A lone tryptophan sits among phenylalanines on a helix of our target, a HEPN domain-containing protein from Archaea. Together they make a broad aromatic surface, with charged side chains around its rim. Against it we place a minibinder of 65 residues, folded into three helices.

Here is the target: MMSTHLEYAKNLIDKAENFLSKSEEELKRALPSCSNIIANCQTTIELSAKAVFKIMGLEFPKEHQLLFERGEKGEKVKKAAKELLSKEFPKYFAYREELPRLIFLTYFWHRFYTIAKYGIDELNIPPDKLFKKEDAELAIKHARVCINIANNLLINKMGEERR

And here is the starting binder: MSKKEKKLAKELVELLVELFDFLDSGGDDIDKFRKLFKKLIEITEKLNPESAQYIIINARDLRKR

In silico complex, binder last:
């Protein structure tokens, strides 16, 4: 039986899979919305990262998009990253060395969520003028990596708890 | 980390700050956005796990003031 925090994390990963599946389907269309793909992949990555934190008993920072921000908010994000990276992970977890990249990709793609969804409203610049197919393909690649990390961690933590 | 990897990490952080400052100041130059974003993607794809951790831990020290 899975503990309640692992059940919550599994729910986050399941939602992330849905967003990634929508992105992959959209990419196959004749005229895909590359900006919608990027927004959905950002959500996939954020859910995957939140799941990783939850699995390890940590709180995902609400201000995670502020890694490079000066001041207290940036320090909170850096502290949360350090806490995760200092945890003792399951022996057979395959992606321990990829966790810094997961954290970076979470911050990287989050800064583009609003403009991927709405463009630059004040200037009437639509989001599809800002993002191209190559960007969408990369976002999907990154999102898949992040889901794989979260899923592998969940499986290994579940195995650890059953013992 | 190699000297090359630290240089890439610093370059990435500087480009991120430049792009976000551009957007925050009411950036209306789509070509500039595309140029900065493409450079960011190129460098991001070159990062290995050690470089990503270095950026996360040293982000403030890597920024120009």
């Amino acid at each position: 039986m899975m503990s309640t925090h692992l059940e919550y994390a599994k729910n986050l990963i399941d939602k992330a899979e849905n967003f990634l599946s929508k992105s992959e389907e959209e990419l196959k269309r004749a005229l895909p919305s590359c900006s919608n793909i990027i927004a959905n992949c950002q959500t996939t990555i954020e859910l995957s990262a939140k799941a990783v934190f939850k699995i390890m008993g940590l709180e995902f920072p609400k201000e995670h998009q502020l890694l490079f921000e000066r001041g207290e908010k940036g320090e909170k994000v850096k502290k949360a990253a350090k806490e995760l990276l200092s945890k003792e992970f399951p022996k057979y977890f395959a992606y321990r060395e990829e966790l810094p990249r997961l954290i970076f990709l979470t911050y990287f793609w989050h800064r583009f969520y609003t403009i991927a969804k709405y463009g630059i409203d004040e200037l009437n610049i639509p989001p599809d003028k800002l993002f191209k197919k190559e960007d969408a393909e990369l976002a999907i690649k990154h999102a898949r990596v992040c889901i794989n990390i979260a899923n592998n961690l969940l499986i290994n933590k579940m195995g650890e708890e059953r013992r | 980390m190699s000297k090359k990897e630290k240089k890439l990490a610093k370059e990435l952080v500087e480009l991120l700050v430049e792009l976000f400052d551009f957007l925050d100041s009411g950036g209306d130059d789509i070509d500039k956005f595309r140029k900065l974003f493409k450079k960011l993607i190129e460098i991001t794809e070159k990062l290995n796990p050690e470089s990503a951790q270095y950026i996360i831990i040293n982000a403030r020290d890597l920024r120009k003031r």

Every verdict on binding comes from a prediction about the interface, and the structures too are computed, not measured. A script picks the substitutions, and we compare each candidate with the baseline, the best design up to that point.

## Candidate 1: F37I and I57H

We begin with F37I in helix 2 and I57H in helix 3, and the modelled interaction gets far weaker. In the baseline, binder F37 nestles among target W109, F112, F131 and D135, while I57 leans on target K82. The candidate cannot be placed reliably, so we have no new contacts to inspect. Taking a ring out of an aromatic cluster is a plausible cause, but the histidine may contribute. We keep the starting design.

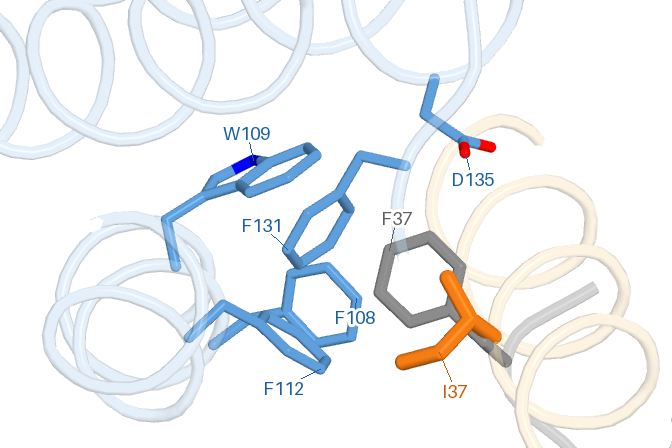
F37I, with the old side chain gray, the new one orange, and target F108, W109, F112, F131 and D135 blue. In every panel, a dashed line is a polar contact in that particular model; only those that persist from model to model count as bonds in the text.

## Candidate 2: L16A and E45M

With L16A and E45M, the design is expected to be a much weaker binder. L16, in helix 1, covers target F68, F104 and F108. E45, in helix 2, forms salt bridges to target R101 and K141 and a hydrogen bond to H142. Again, no dependable complex emerges. Alanine gives up hydrophobic surface and methionine gives up the charge, so either could be responsible.

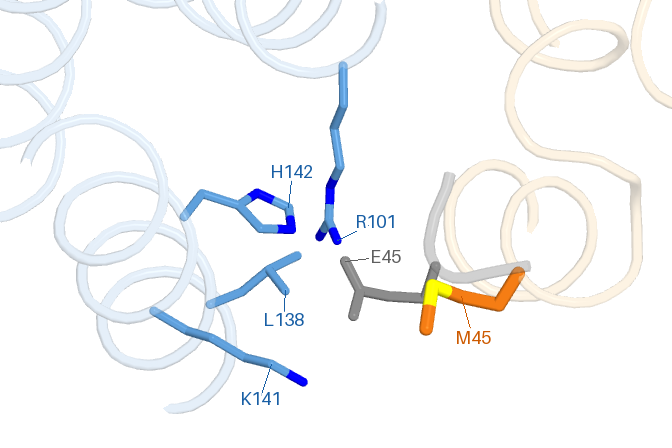
E45M beside target R101, L138, K141 and H142.

## Candidate 3: I41L

I41L, alone in helix 2, makes the modelled interaction stronger. Isoleucine touches target L138; leucine keeps that contact and also reaches F108, W109 and D135. The two side chains have the same atoms, but leucine branches farther from the backbone, which apparently puts its bulk within reach of the target's rings. I41L enters the baseline.

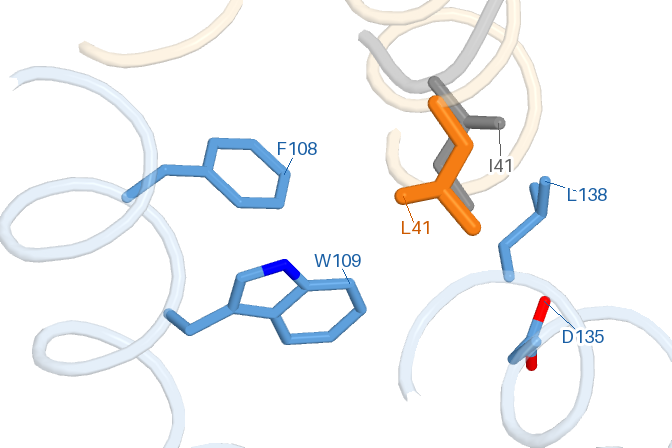
I41L among target F108, W109, D135 and L138.

## Candidate 4: I56V and R63L

I56V and R63L, both in helix 3, leave predicted binding about the same. The smaller valine gives up target L67 and P100, keeps I103 and picks up F104. Leucine at 63 loses arginine's hydrogen bond to the backbone of target F68 but still rests against that residue. The remaining nonpolar contacts seem to suffice, and the baseline stands.

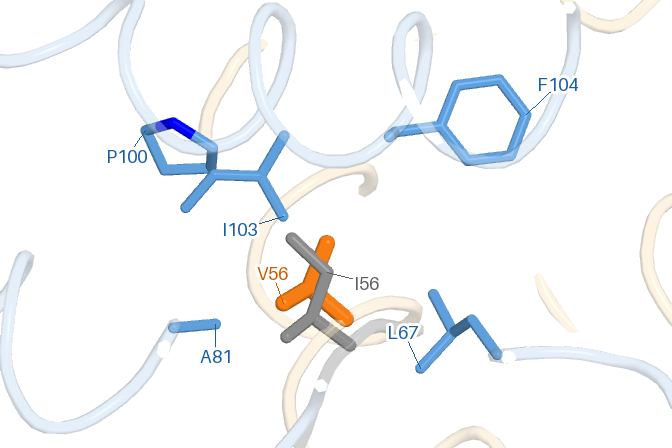
I56V near target L67, P100, I103 and F104.

## Candidate 5: I30G and E45Y

Now take I30G and E45Y, at opposite ends of helix 2. By the model, this candidate is far less likely to bind. Binder I30 lies against target I125 and K129, whereas glycine only grazes I125 and may also loosen the helix. Tyrosine at 45 still meets target L138 and hydrogen-bonds to K141, but the salt bridges and the bond to H142 are gone. Both ends lose something, so we cannot divide the blame.

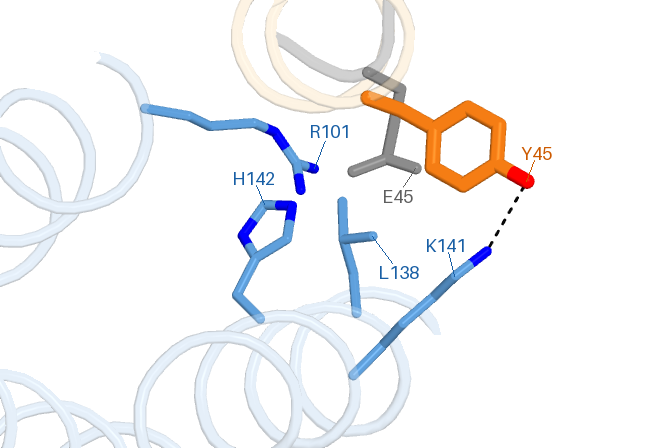
E45Y with target R101, L138, K141 and H142.

## Candidate 6: V13W and E45S

Pairing V13W with E45S weakens the modelled interaction. In helix 1, tryptophan touches target F68 just as valine does. Serine, short and uncharged, holds on to none of glutamate's partners, and binder R63 also slips away from target F68. Every candidate lacking E45 has fared worse, which suggests that an acid suits this basic patch, although each carries a second substitution.

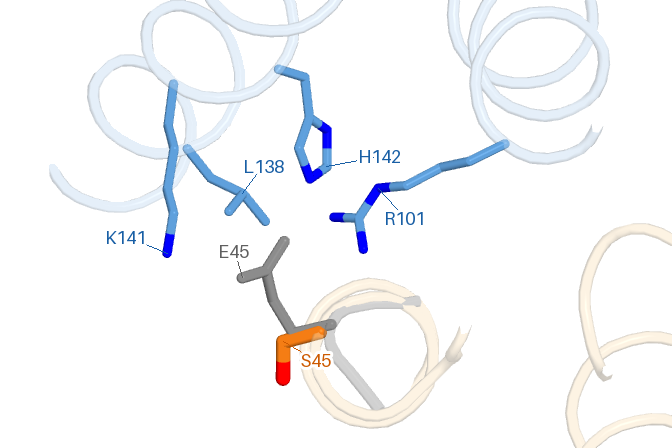
E45S facing target R101, L138, K141 and H142.

## Candidate 7: I30L and K38Q

I30L and K38Q, in helix 2, give a design expected to bind about as well as the baseline. Leucine keeps target K129 and trades I125 for L130, one hydrophobic neighbour for another. Position 38 only brushes target E134, whether as lysine or glutamine, so there seems little to lose there. Neither substitution is kept.

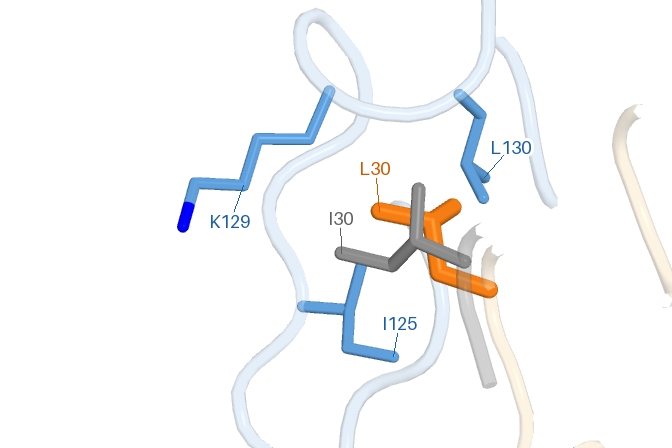
I30L next to target I125, K129 and L130.

## Candidate 8: I57F and R60N

Back in helix 3, I57F and R60N yield what is expected to be a stronger binder. Where isoleucine meets only target K82, phenylalanine spreads along K78, A81, K82 and L85. Remember that a lysine has a long hydrocarbon stem on which a ring can rest.

Binder R60 has a salt bridge to target E75, but also sits near the positive K78. Asparagine sheds both the attraction and the likely repulsion, and settles against target R70. Either change could explain the gain, and both join the baseline.

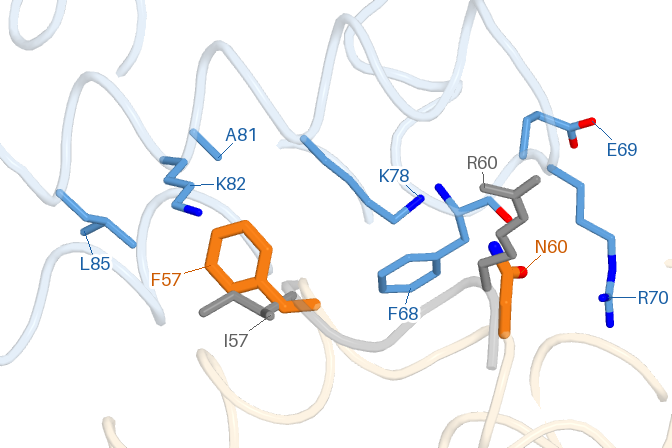
I57F and R60N with target R70, K78, A81, K82 and L85.

## Candidate 9: L12W and L23I

When helix 1 takes L12W and L23I, the modelled interaction gets stronger. Leucine at 12 reaches target F104, while the broad tryptophan ring spans F68, F104 and F108. At 23, a glancing approach to target I115 and I120 becomes a firm contact with I120. The neighbours adjust too: binder L16 shifts from target F108 to F112, and binder F20 gains target I115. Fuller coverage of the hydrophobic surface is a reasonable explanation, and we carry the pair forward.

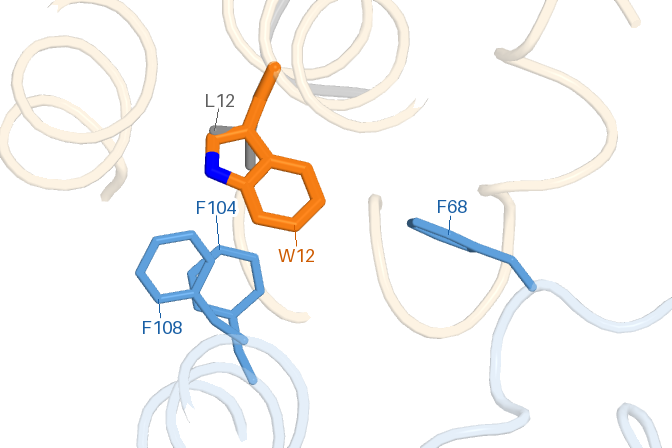
L12W among target F68, F104 and F108.

## Candidate 10: L16F and R34Q

L16F and R34Q make little difference to predicted binding. In helix 1, phenylalanine keeps target F68 and exchanges F112 for F108 and R111. In helix 2, glutamine loses arginine's salt bridges to target E134 and D135, and its hydrogen bond moves from the backbone of L130 to that of K129. Perhaps those bridges are worth little, or perhaps the new ring compensates. The baseline stays.

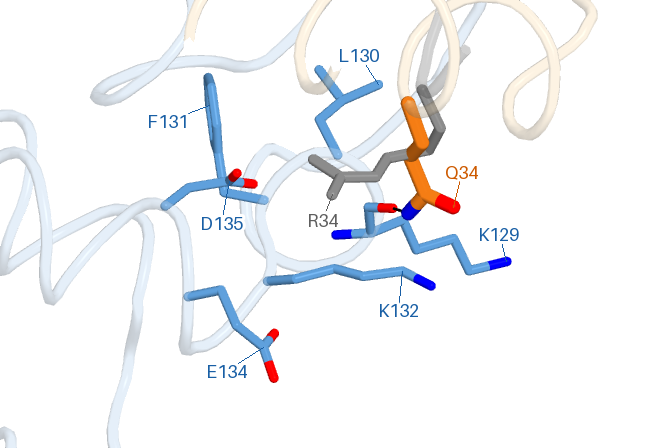
R34Q beside target K129, L130, K132, E134 and D135.

## Candidate 11: F57L

With F57L alone, the design is about as likely to bind, by the model. Leucine retains target K82 but lets go of K78, A81 and L85. So the ring's wider footprint appears dispensable here, and we should be wary of crediting phenylalanine for the gain in candidate 8. F57 remains in the baseline.

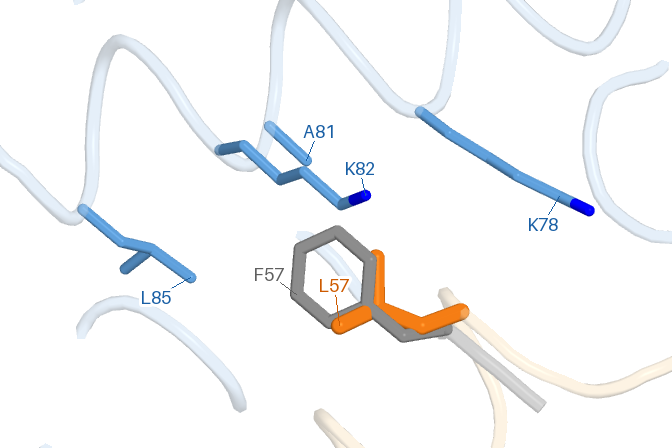
F57L alongside target K78, A81, K82 and L85.

## Candidate 12: F57L and A59P

Combine F57L with A59P, and the modelled interaction holds roughly steady. Leucine again keeps only target K82. Proline preserves alanine's contact with target F68 and adds L67. Proline usually strains a helix because it lacks a backbone hydrogen to donate, yet no net penalty shows here in helix 3. We adopt neither change.

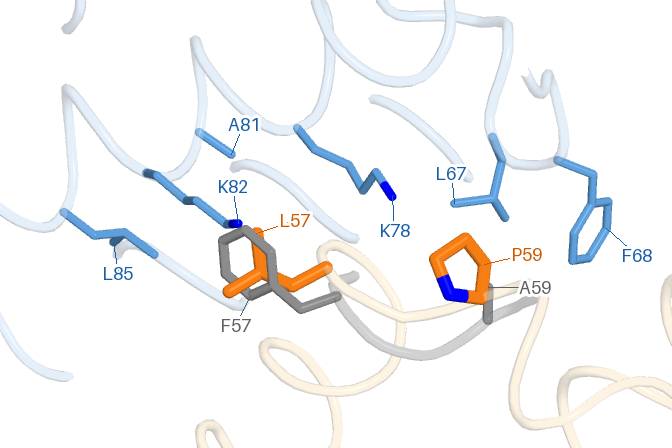
F57L and A59P with target L67, F68, K78, A81, K82 and L85.

## Candidate 13: L19F and I56V

The candidate carrying L19F and I56V is expected to be a weaker binder. Phenylalanine at 19 still meets target F112, but its helix 1 neighbours suffer: binder L16 loses target F112, and binder I23 loses target I120. Valine at 56 keeps target I103 and F104 while dropping L67 and P100. Since I56V is tolerated in candidate 4, crowding by the new ring is the likelier cause, though that comparison involves a different baseline.

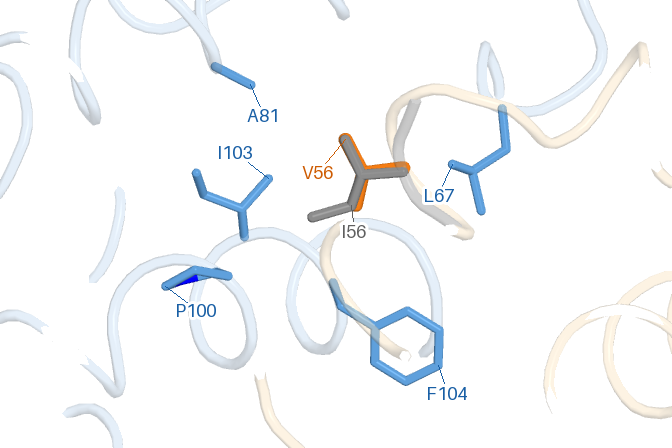
I56V amid target L67, P100, I103 and F104.

## Candidate 14: A59M

A59M leaves the predicted strength essentially where it is. Alanine at this helix 3 position already touches target F68, and the much longer methionine finds no further partner. There seems to be room for extra bulk but no reward for it, so alanine stays.

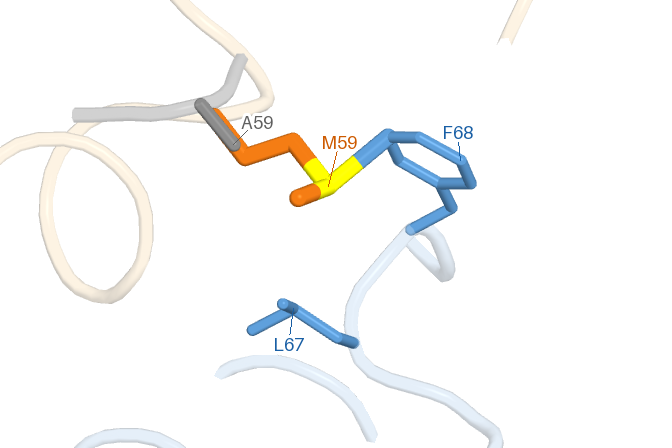
A59M near target L67 and F68.

## Candidate 15: Q53E

Q53E, also in helix 3, is expected to bind much like the baseline. Glutamine and glutamate are nearly the same shape, and both lie against target P100. The added charge forms no salt bridge, which may be why it changes so little. We keep glutamine.

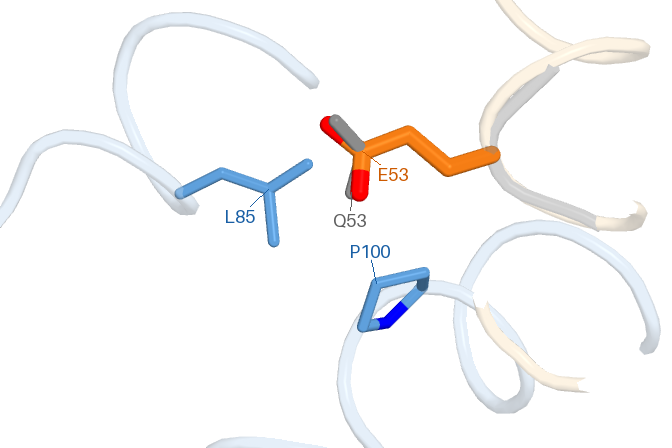
Q53E beside target L85 and P100.

## Candidate 16: Q53E and I56T

Put Q53E together with I56T, and the modelled interaction is about unchanged. Glutamate stays on target P100. Threonine, smaller and more polar than isoleucine, leaves target L67, P100, I103 and F104 and touches Y107 instead. Meanwhile, binder W12 gains target L67 and binder V17 gains target F68. These may compensate, but the contacts do not fully explain such tolerance. The baseline holds.

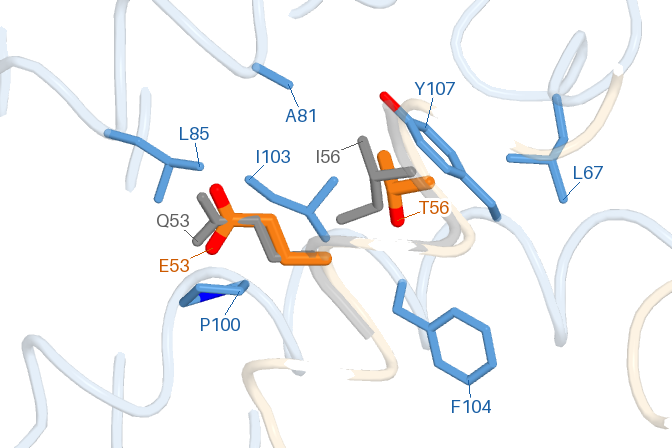
I56T and Q53E with target L67, P100, I103, F104 and Y107.

## Candidate 17: T44I and A52M

T44I in helix 2 and A52M in helix 3 make the design more likely to bind, by the model. Threonine only skims the surface, whereas isoleucine, with hydrocarbon in place of the hydroxyl, sits against target F104 and F108. Methionine keeps alanine's contact with target F104 and extends to R101.

Notice that binder E45 loses its salt bridge to target R101, so the gain does not need that bridge. Closer nonpolar packing around target F104 probably helps, though we cannot separate the substitutions. Both go into the baseline.

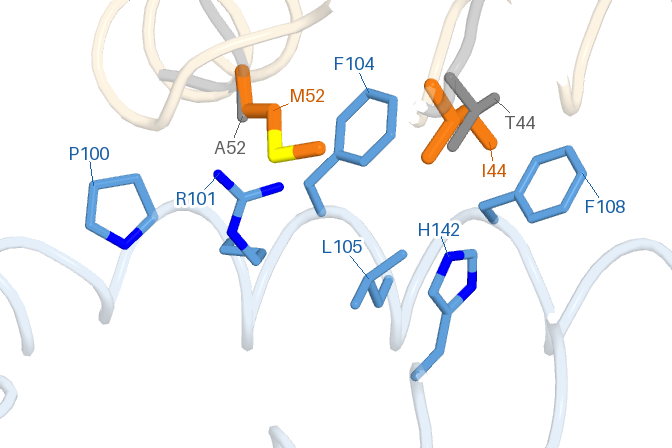
T44I and A52M around target R101, F104 and F108.

## Candidate 18: L19R and I55T

With L19R in helix 1 and I55T in helix 3, the modelled interaction gets weaker. Leucine at 19 covers target F112, but arginine finds no lasting partner. Threonine at 55 still touches target F104, though it offers that ring less hydrocarbon than isoleucine does. Both put polar groups where the target is aromatic, and either may account for the loss.

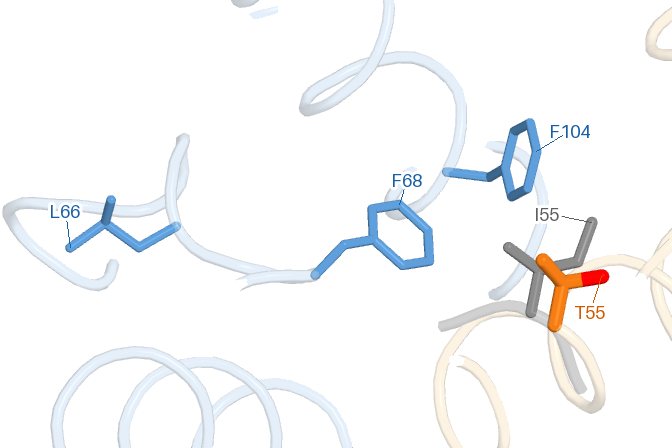
I55T next to target L66, F68 and F104.

## Candidate 19: F57L

F57L, now on the updated baseline, produces no clear change in predicted binding. Leucine loses target A81 and L85 but keeps K78 and K82, with a backbone hydrogen bond to K78. Once again, a smaller hydrophobic side chain seems adequate, and the baseline keeps F57.

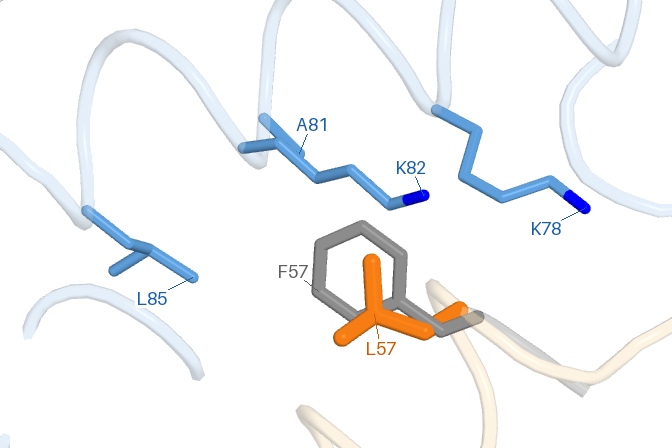
F57L beside target K78, A81, K82 and L85.

## What the predictions favor

The best design overall is candidate 17, which carries L12W, L23I, I41L, T44I, A52M, I57F and R60N. Its interface is modelled with confidence, and it is expected to be a far stronger binder than the starting design.

Here is its sequence: MSKKEKKLAKEWVELLVELFDFIDSGGDDIDKFRKLFKKLLEIIEKLNPESMQYIIFNANDLRKR

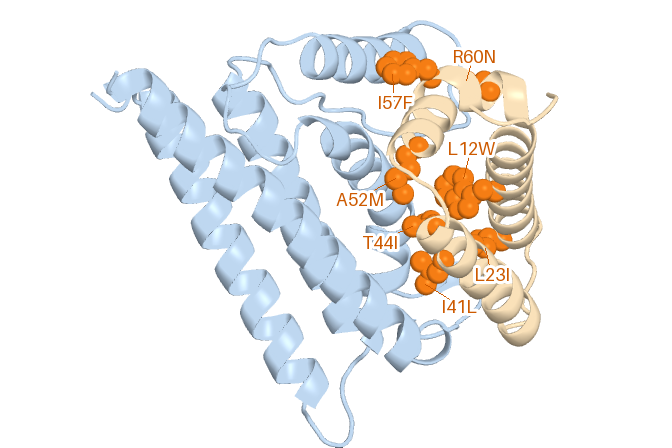
The final complex, with the target pale blue, the binder pale orange and the side chains that differ from the start as orange spheres.

So what does this target want? Above all, the predictions favor hydrophobic cover for its aromatic surface. Binder F37 and L41 flank target W109, and leucine at 41 is the only gain we can assign to a single substitution. Binder W12, I44, M52 and I55 surround target F104, while binder L16, L19 and F20 cover target F112. Farther out, aliphatic side chains at binder positions 23 and 30 suit target I120, I125 and L130.

At the rim, the predictions favor glutamate at binder position 45, facing target K141 and H142, and phenylalanine or leucine at 57 alongside asparagine at 60. Binder positions 53 and 59 tolerate the changes tried, without benefit.

The warnings all come from paired substitutions, so we hold them more loosely. The predictions argue against removing the acid at 45, shrinking 16 or 30 to almost nothing, giving up the ring at 37, making 55 polar, or replacing leucine at 19 with something bulkier or charged.